The target was [ribosomal protein bS18]-alanine N-acetyltransferase from Cyanophyceae.

Target sequence (possibly one domain of the protein): MILRRLTVEDLAAVLALDHLALKGWWSPGQYQEELQKSHTLFVGGEQGATLVSMGAAWLILDETHIVLLAVHPQYRGKGWGRLTLNYLLQTAPPTMRHTTLEVRSQNAIALNLYQSLGFQILGRRPHYYQKPEDDALILWRHQEPTLGGD

Starting nanobody, numbered sequentially along the chain: DVQLVESGGGLVQPGGSLRLSCAYSGSIDGIIIMDWYRQAPGKERELVAGIARGIVSYADSTNYADSVKGRFTISRDSAKNTVYLQMNSLKPEDTAVYYCNALRLRAGRLNDYWGQGTQVTVSS

Folding the sequences together gives this model.
Amino acid sequence: MILRRLTVEDLAAVLALDHLALKGWWSPGQYQEELQKSHTLFVGGEQGATLVSMGAAWLILDETHIVLLAVHPQYRGKGWGRLTLNYLLQTAPPTMRHTTLEVRSQNAIALNLYQSLGFQILGRRPHYYQKPEDDALILWRHQEPTLGGD
Amino acid sequence: DVQLVESGGGLVQPGGSLRLSCAYSGSIDGIIIMDWYRQAPGKERELVAGIARGIVSYADSTNYADSVKGRFTISRDSAKNTVYLQMNSLKPEDTAVYYCNALRLRAGRLNDYWGQGTQVTVSS
């Protein structure tokens, strides 16, 4: 199991995982742009030669905005989501004070994981998701900046 | 702050099509959701369609009111900072003022921003 930063050289693997896990969330051009942006943190998990998970966050001042977290369908339930999320949080610049993401209110497994990591519900968008109908929960995590060698 | 400018409304015959545009500008970092709402005379404002900035834990990126599913499509062109609502097979009950909305998250605060609205009238 290897967790690492992704670069534009990983575009083909990112597109393959996007197709399987997210059914084309972003265009190929947008993935290429995001893999090159200095303000985008893009990470992935590998098992053997296969990219099995990926995550991306936008870095806005002292805030980490997680915008993508995906696990290959055949590798779900094996902890890759948690490992990838943890790697994203650990890899974010040490000056980050906050992290945010959005999740379905009925995704209890993901919500329990996020709350165990210190995320709290900041807000709710009623009836936002469809198939099935569900609320979007907006989660917020506060952390003290990591100072030197910590 | 976020500024939203809608365009593309007008008068159209039943069965016709319109494309609404919502250009967003200003402090657009941290926008997490963009929505189209509509309000007909004497009715409550209702969500028509929405599009999220991200996808975490297999959530859908778009949503639609049941009354518009299969007829309306929301899309986003991030390079142009514009959200579109393609409206096909228009019906008289689609007559309303259509509003663009943005939900922005920064510094632990959620703020809604609204455009001024654009009128859509479906009449023969």

All structures and effects on binding described here were computed rather than measured.

## Round 1: I33L

The CDR1 mutation I33L was strongly favored by the calculation and became the baseline. Leucine packed against the target's Arg125 and Tyr128, just as isoleucine had, so the contacts did not explain the gain. Moving the side-chain branch away from the backbone may have eased the fit.

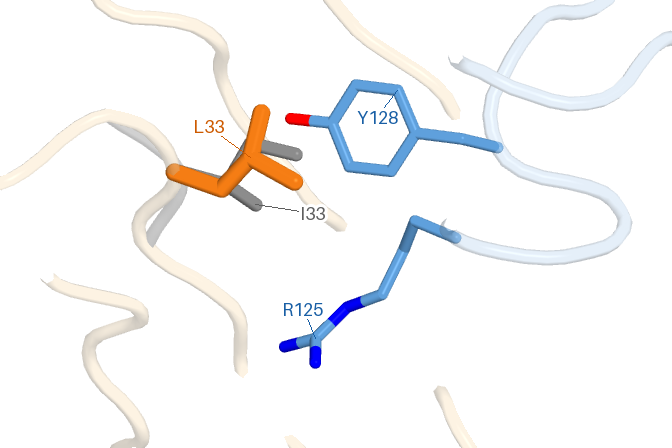
I33L beside target Arg125 and Tyr128, with the old side chain in gray, the new one in orange and target residues in blue. Only one of the repeated predictions is pictured each time, with dashes for its possible hydrogen bonds; only those that persist from model to model count as bonds in the text.

## Round 2: V56I

V56I, in CDR2, ranked lower than the baseline and was dropped. Valine lay against target Ile66, Leu68 and Leu69, and isoleucine also reached Val67 and Leu101. However, the backbone of binder Ala52 lost its hydrogen bond to target Tyr128, suggesting that the extra bulk shifted the loop.

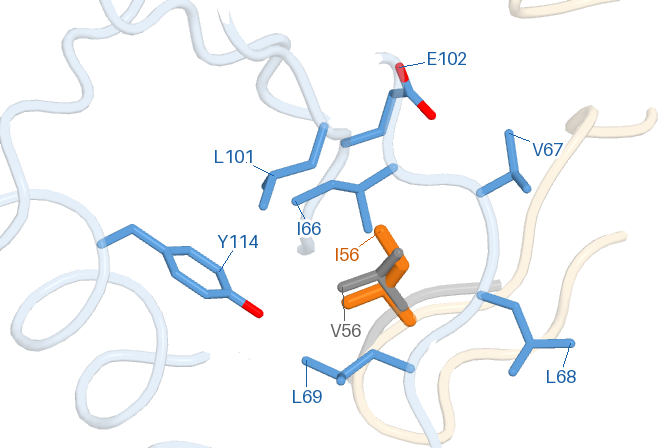
V56I with target Ile66, Val67, Leu68, Leu69 and Leu101.

## Round 3: G54L

The CDR2 mutation G54L was predicted to strengthen binding and was carried forward. Glycine had only grazed target Trp25 and Val67, whereas leucine packed against Ile66, Val67, Leu68, Leu101 and Glu102, a largely nonpolar strand surface.

Elsewhere, binder Asp35 and Leu47 gained packing on target Tyr128, and binder Ile55 on target Leu68. The backbones of binder Ile51 and Ala52 no longer hydrogen-bonded to Tyr128, and binder Leu33 left target Arg125. Covering the nonpolar surface probably outweighed these losses.

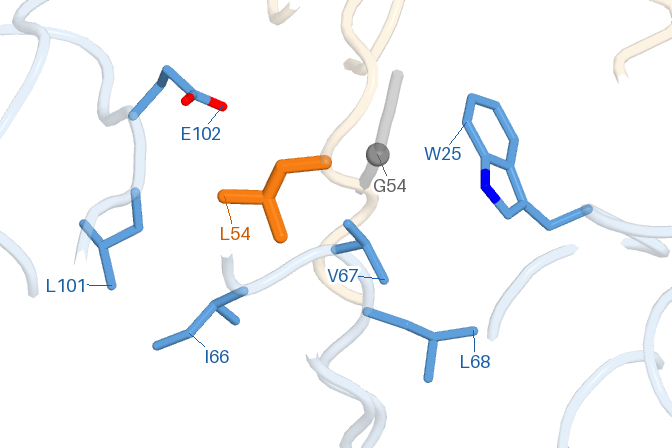
G54L with target Ile66, Val67, Leu68, Leu101 and Glu102.

## Round 4: L110N

With L110N in CDR3, the nanobody was much less likely to bind, by the model, and the baseline stood. Leucine had rested on target Ile138, and a polar amide is a poor partner for that hydrocarbon side chain. The variant could not be placed reliably, so this explanation rested on the old contact alone.

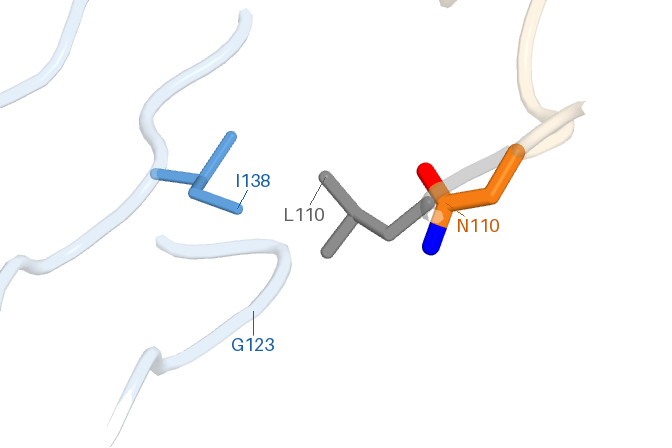
L110N near target Gly123 and Ile138.

## Round 5: L103A

L103A, also in CDR3, underperformed badly in silico and was discarded. Leucine had packed along target Arg125, which alanine scarcely reached. Binder Asp35 also lost its hydrogen bond and packing with target Tyr128, and binder Ile32 left target Glu102. New contacts, including a salt bridge from binder Arg53 to Glu102, did not compensate. The long arginine side chain appeared to benefit from a nonpolar neighbor.

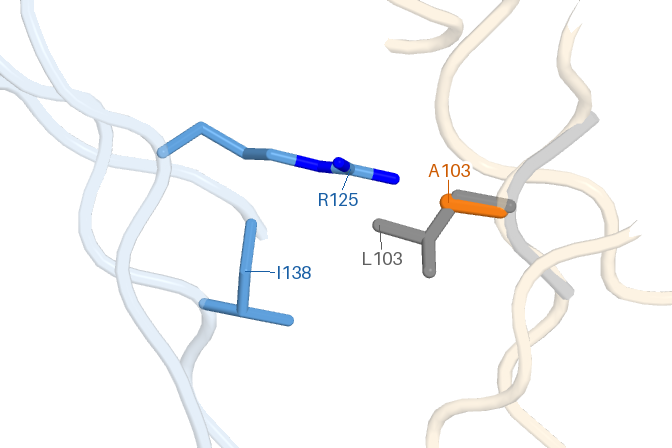
L103A with target Arg125 and Ile138.

## Round 6: L54Y and N101Y

Together, L54Y in CDR2 and N101Y in CDR3 ranked far lower, and neither was kept. Tyr54 retained most of leucine's contacts but lost target Leu101. Binder Asn101 had hydrogen-bonded to target Arg125, whereas tyrosine made only marginal contact. Binder Asp35 again disengaged from target Tyr128. Either ring could have been too bulky, but their effects were not separated.

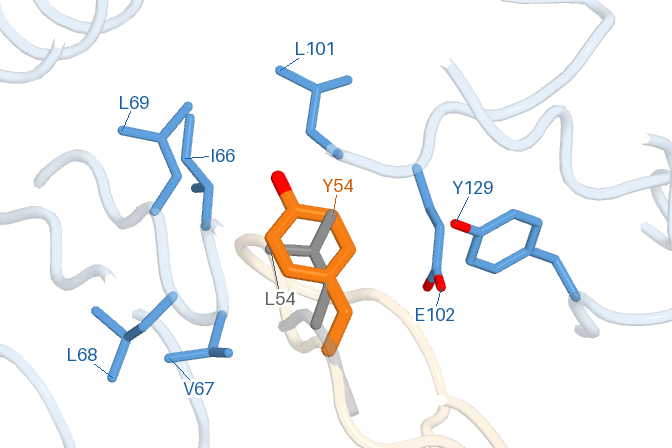
L54Y with target Ile66, Val67, Leu68, Leu101 and Glu102.

## Round 7: A52F and L110H

The calculation strongly disfavored A52F in CDR2 combined with L110H in CDR3, leaving the baseline unchanged. No dependable binding arrangement emerged. Ala52 had only brushed target Trp25, and phenylalanine may have lacked room there. Histidine put a polar ring in place of the leucine that met target Ile138. This was consistent with round 4, although neither mutation could be blamed individually.

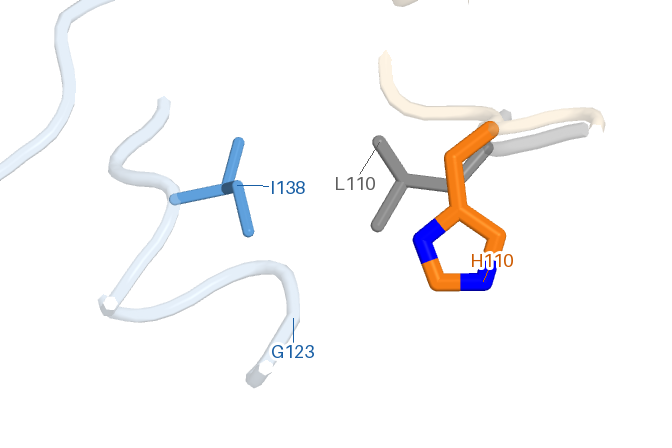
L110H overlaid on the baseline's pose, near target Gly123 and Ile138.

## Round 8: G50F and S57G

The CDR2 pair G50F and S57G was predicted to weaken binding greatly and was rejected. The model found no convincing complex. Gly50 had made slight contact with target Tyr128. Ser57 had packed against target Ala21 and Ala70, paired its backbone with that of Leu69, and hydrogen-bonded to the backbone of Val71. Crowding at position 50 or greater flexibility at position 57 could each have disturbed the loop.

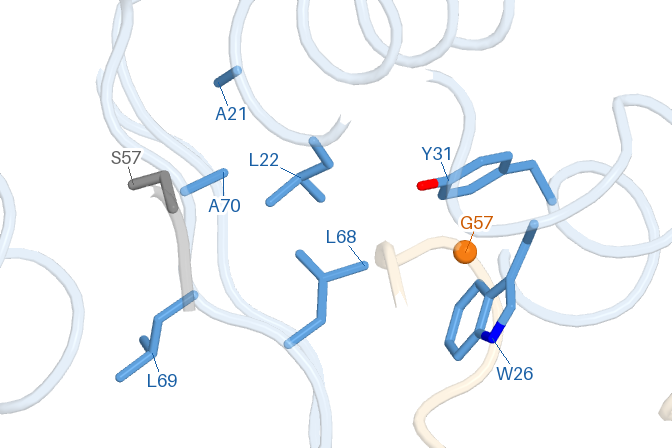
S57G overlaid on the baseline's pose, near target Ala21, Leu69 and Ala70.

## Round 9: R106N

R106N in CDR3 underperformed the baseline in silico and was not retained. Arginine had packed against target Ile60 and Glu63 and formed a salt bridge with the latter. The shorter, neutral asparagine hardly reached Glu63. Binder Leu103 and Leu110 gained contacts with target Ile138 and Leu122, respectively, but these apparently did not replace the charge pair.

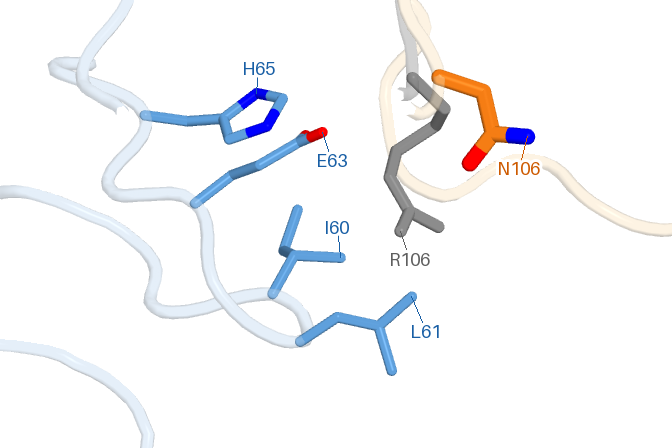
R106N with target Ile60 and Glu63.

## Round 10: D35Y

The CDR1 mutation D35Y made binding much less likely, by the model, and was dropped. Aspartate had formed a salt bridge with target Arg125 and a hydrogen bond with Tyr128. Tyrosine packed against both and hydrogen-bonded to Arg125, but offered no negative charge. Among other shifts, binder Ile55 lost its backbone hydrogen bond to target Val67. A compact acid seemed to suit this site better than a large neutral ring.

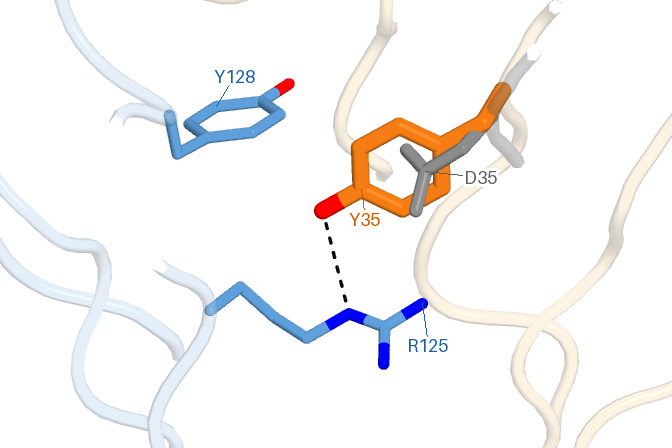
D35Y with target Arg125 and Tyr128.

## Round 11: L33V

L33V in CDR1 ranked far below the baseline, so leucine stayed. Both side chains packed against target Tyr128, and the only loss was between binder Tyr58 and target Val71, which hardly explained so large a drop. Valine, like the original isoleucine, branches next to the backbone, a shape this position may accommodate poorly.

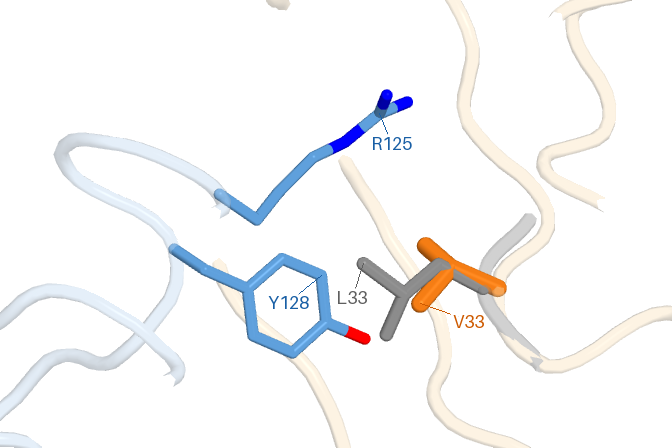
L33V beside target Arg125 and Tyr128.

## Round 12: L33Y and I55A

The combination of L33Y in CDR1 and I55A in CDR2 outperformed the baseline in silico and replaced it. Tyr33 kept the contact with target Tyr128 and extended to Glu102 and Ala136. Ala55 gave up target Leu68 but still packed against Leu22 and Trp25 and retained the backbone hydrogen bonds to Val67 and Leu69, which do not require a large side chain.

Binder Tyr58 exchanged its contacts with target Val71 for packing on Ala110 and a hydrogen bond to Tyr114, while binder Leu54 lost target Leu101. Broader packing at position 33 or reduced crowding at position 55 could have helped, but neither mutation was tested alone.

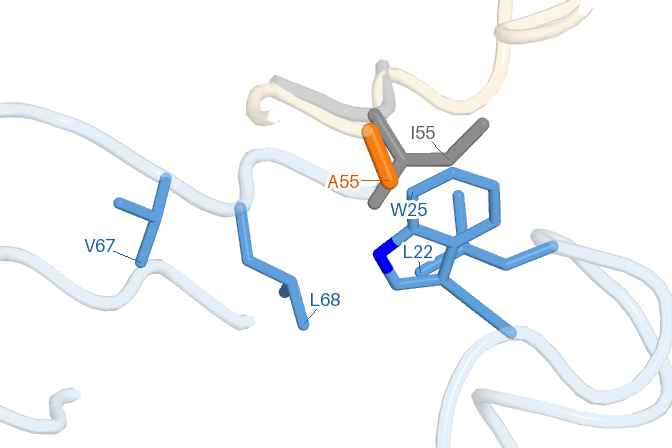
I55A with target Leu22, Trp25, Val67 and Leu68.

## Round 13: Y33D and L110P

Y33D in CDR1 with L110P in CDR3 was heavily disfavored by the calculation, and both were discarded. The variant's position on the target was uncertain. Aspartate removed the ring that had met target Glu102, Tyr128 and Ala136, and may have been repelled by Glu102. Proline replaced the leucine on target Ile138 and would also constrain the backbone. Either change could have caused the decline.

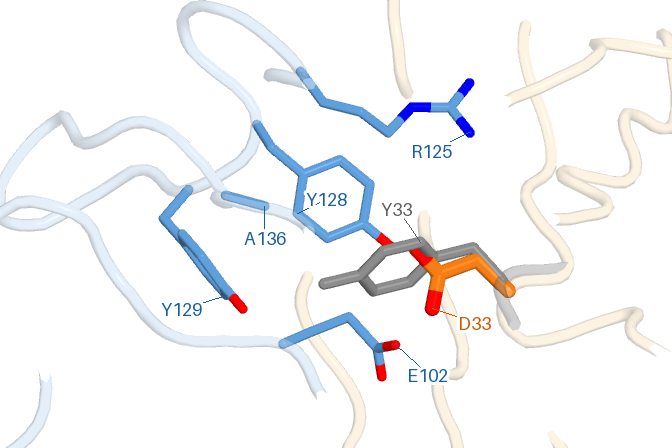
Y33D overlaid on the baseline's pose, near target Glu102, Tyr128 and Ala136.

## Round 14: L105F

The model predicted much weaker binding for L105F in CDR3, and the baseline was kept. Phenylalanine preserved leucine's contacts with target Thr100, Leu122 and Trp140 and added Glu63, His65 and His98. Binder Tyr33 and Arg53 also gained interactions. In CDR2, however, Ile51 lost target Trp25, and Ser57 lost target Ala21 and Ala70. The larger ring may have shifted the nanobody, improving local contact at the expense of the fit elsewhere.

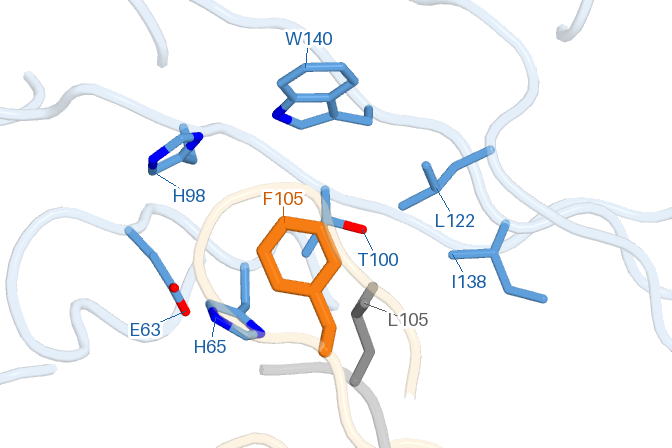
L105F with target Glu63, His65, His98, Thr100, Leu122 and Trp140.

## Round 15: R53P

R53P in CDR2 ranked much lower and was not adopted. Arginine had lain against target Trp58, His65 and Val67 and hydrogen-bonded to His65. The variant yielded no trustworthy complex. Proline lacks arginine's reach and hydrogen-bond donors, and it may also have distorted the loop just ahead of the segment that paired with the target strand.

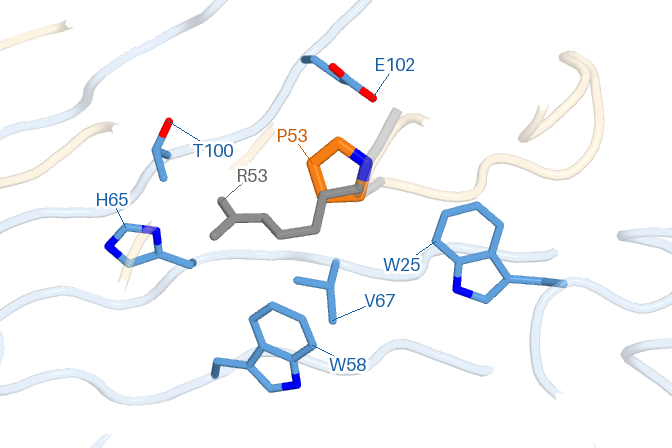
R53P overlaid on the baseline's pose, near target Trp58, His65 and Val67.

## Round 16: I32L

The CDR1 mutation I32L was strongly disfavored by the calculation and was dropped. Both isomers packed against target Glu102 and Ile138, and only the contact between binder Tyr58 and target Ala110 disappeared. These contacts left the size of the effect unexplained. The same substitution had been favored at position 33, so the preferred shape appeared specific to each site.

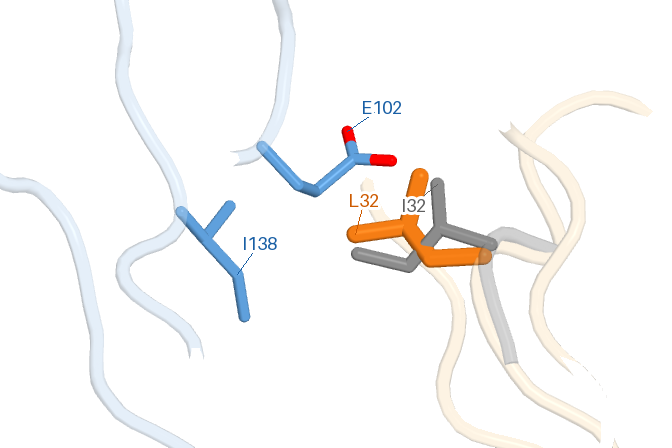
I32L with target Glu102 and Ile138.

## Final design and interface preferences

The best design came from round 12 and differed from the start by I33Y, G54L and I55A. It ranked far higher than the starting nanobody, with a confidently predicted interface.

Final sequence: DVQLVESGGGLVQPGGSLRLSCAYSGSIDGIIYMDWYRQAPGKERELVAGIARLAVSYADSTNYADSVKGRFTISRDSAKNTVYLQMNSLKPEDTAVYYCNALRLRAGRLNDYWGQGTQVTVSS

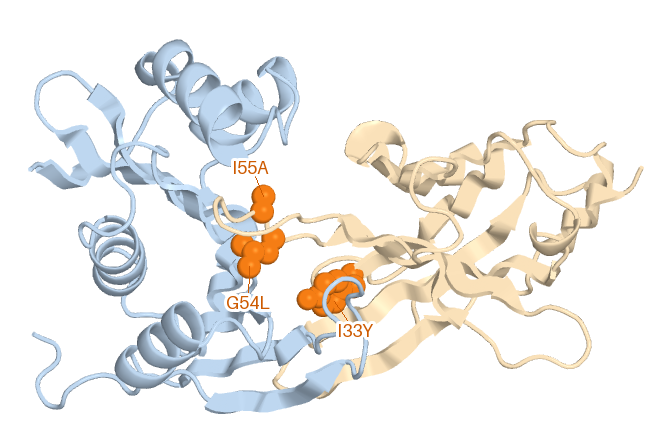
The final complex, with the target in pale blue, the binder in pale orange and side chains that differ from the start as orange spheres.

In CDR2, the predictions favored leucine at position 54 against the target's Ile66–Leu68 strand, valine over isoleucine at 56, and arginine over proline at 53, beside target His65. Binder Ala55 and Ser57 supplied backbone hydrogen bonds to target Val67 and Leu69, although neither position was varied alone.

Around target Arg125 and Tyr128, the model preferred an acidic binder Asp35 and a nonpolar Leu103, accompanied by a hydrogen bond from Asn101 and an untested salt bridge from Asp112. Position 33 favored leucine over isoleucine or valine, and tyrosine ranked higher still when paired with Ala55. Near target Ile138 and Trp140, the calculations favored aliphatic binder residues of particular shapes: Ile32, Leu105 and Leu110. A long, positive side chain at 106 suited target Glu63.

The predictions argued against removing the charge pairs at 35 and 106, shortening Leu103, making position 110 polar, or placing proline at 53. They also disfavored extra bulk at 56 and 105, where added local contacts came with losses elsewhere in the interface.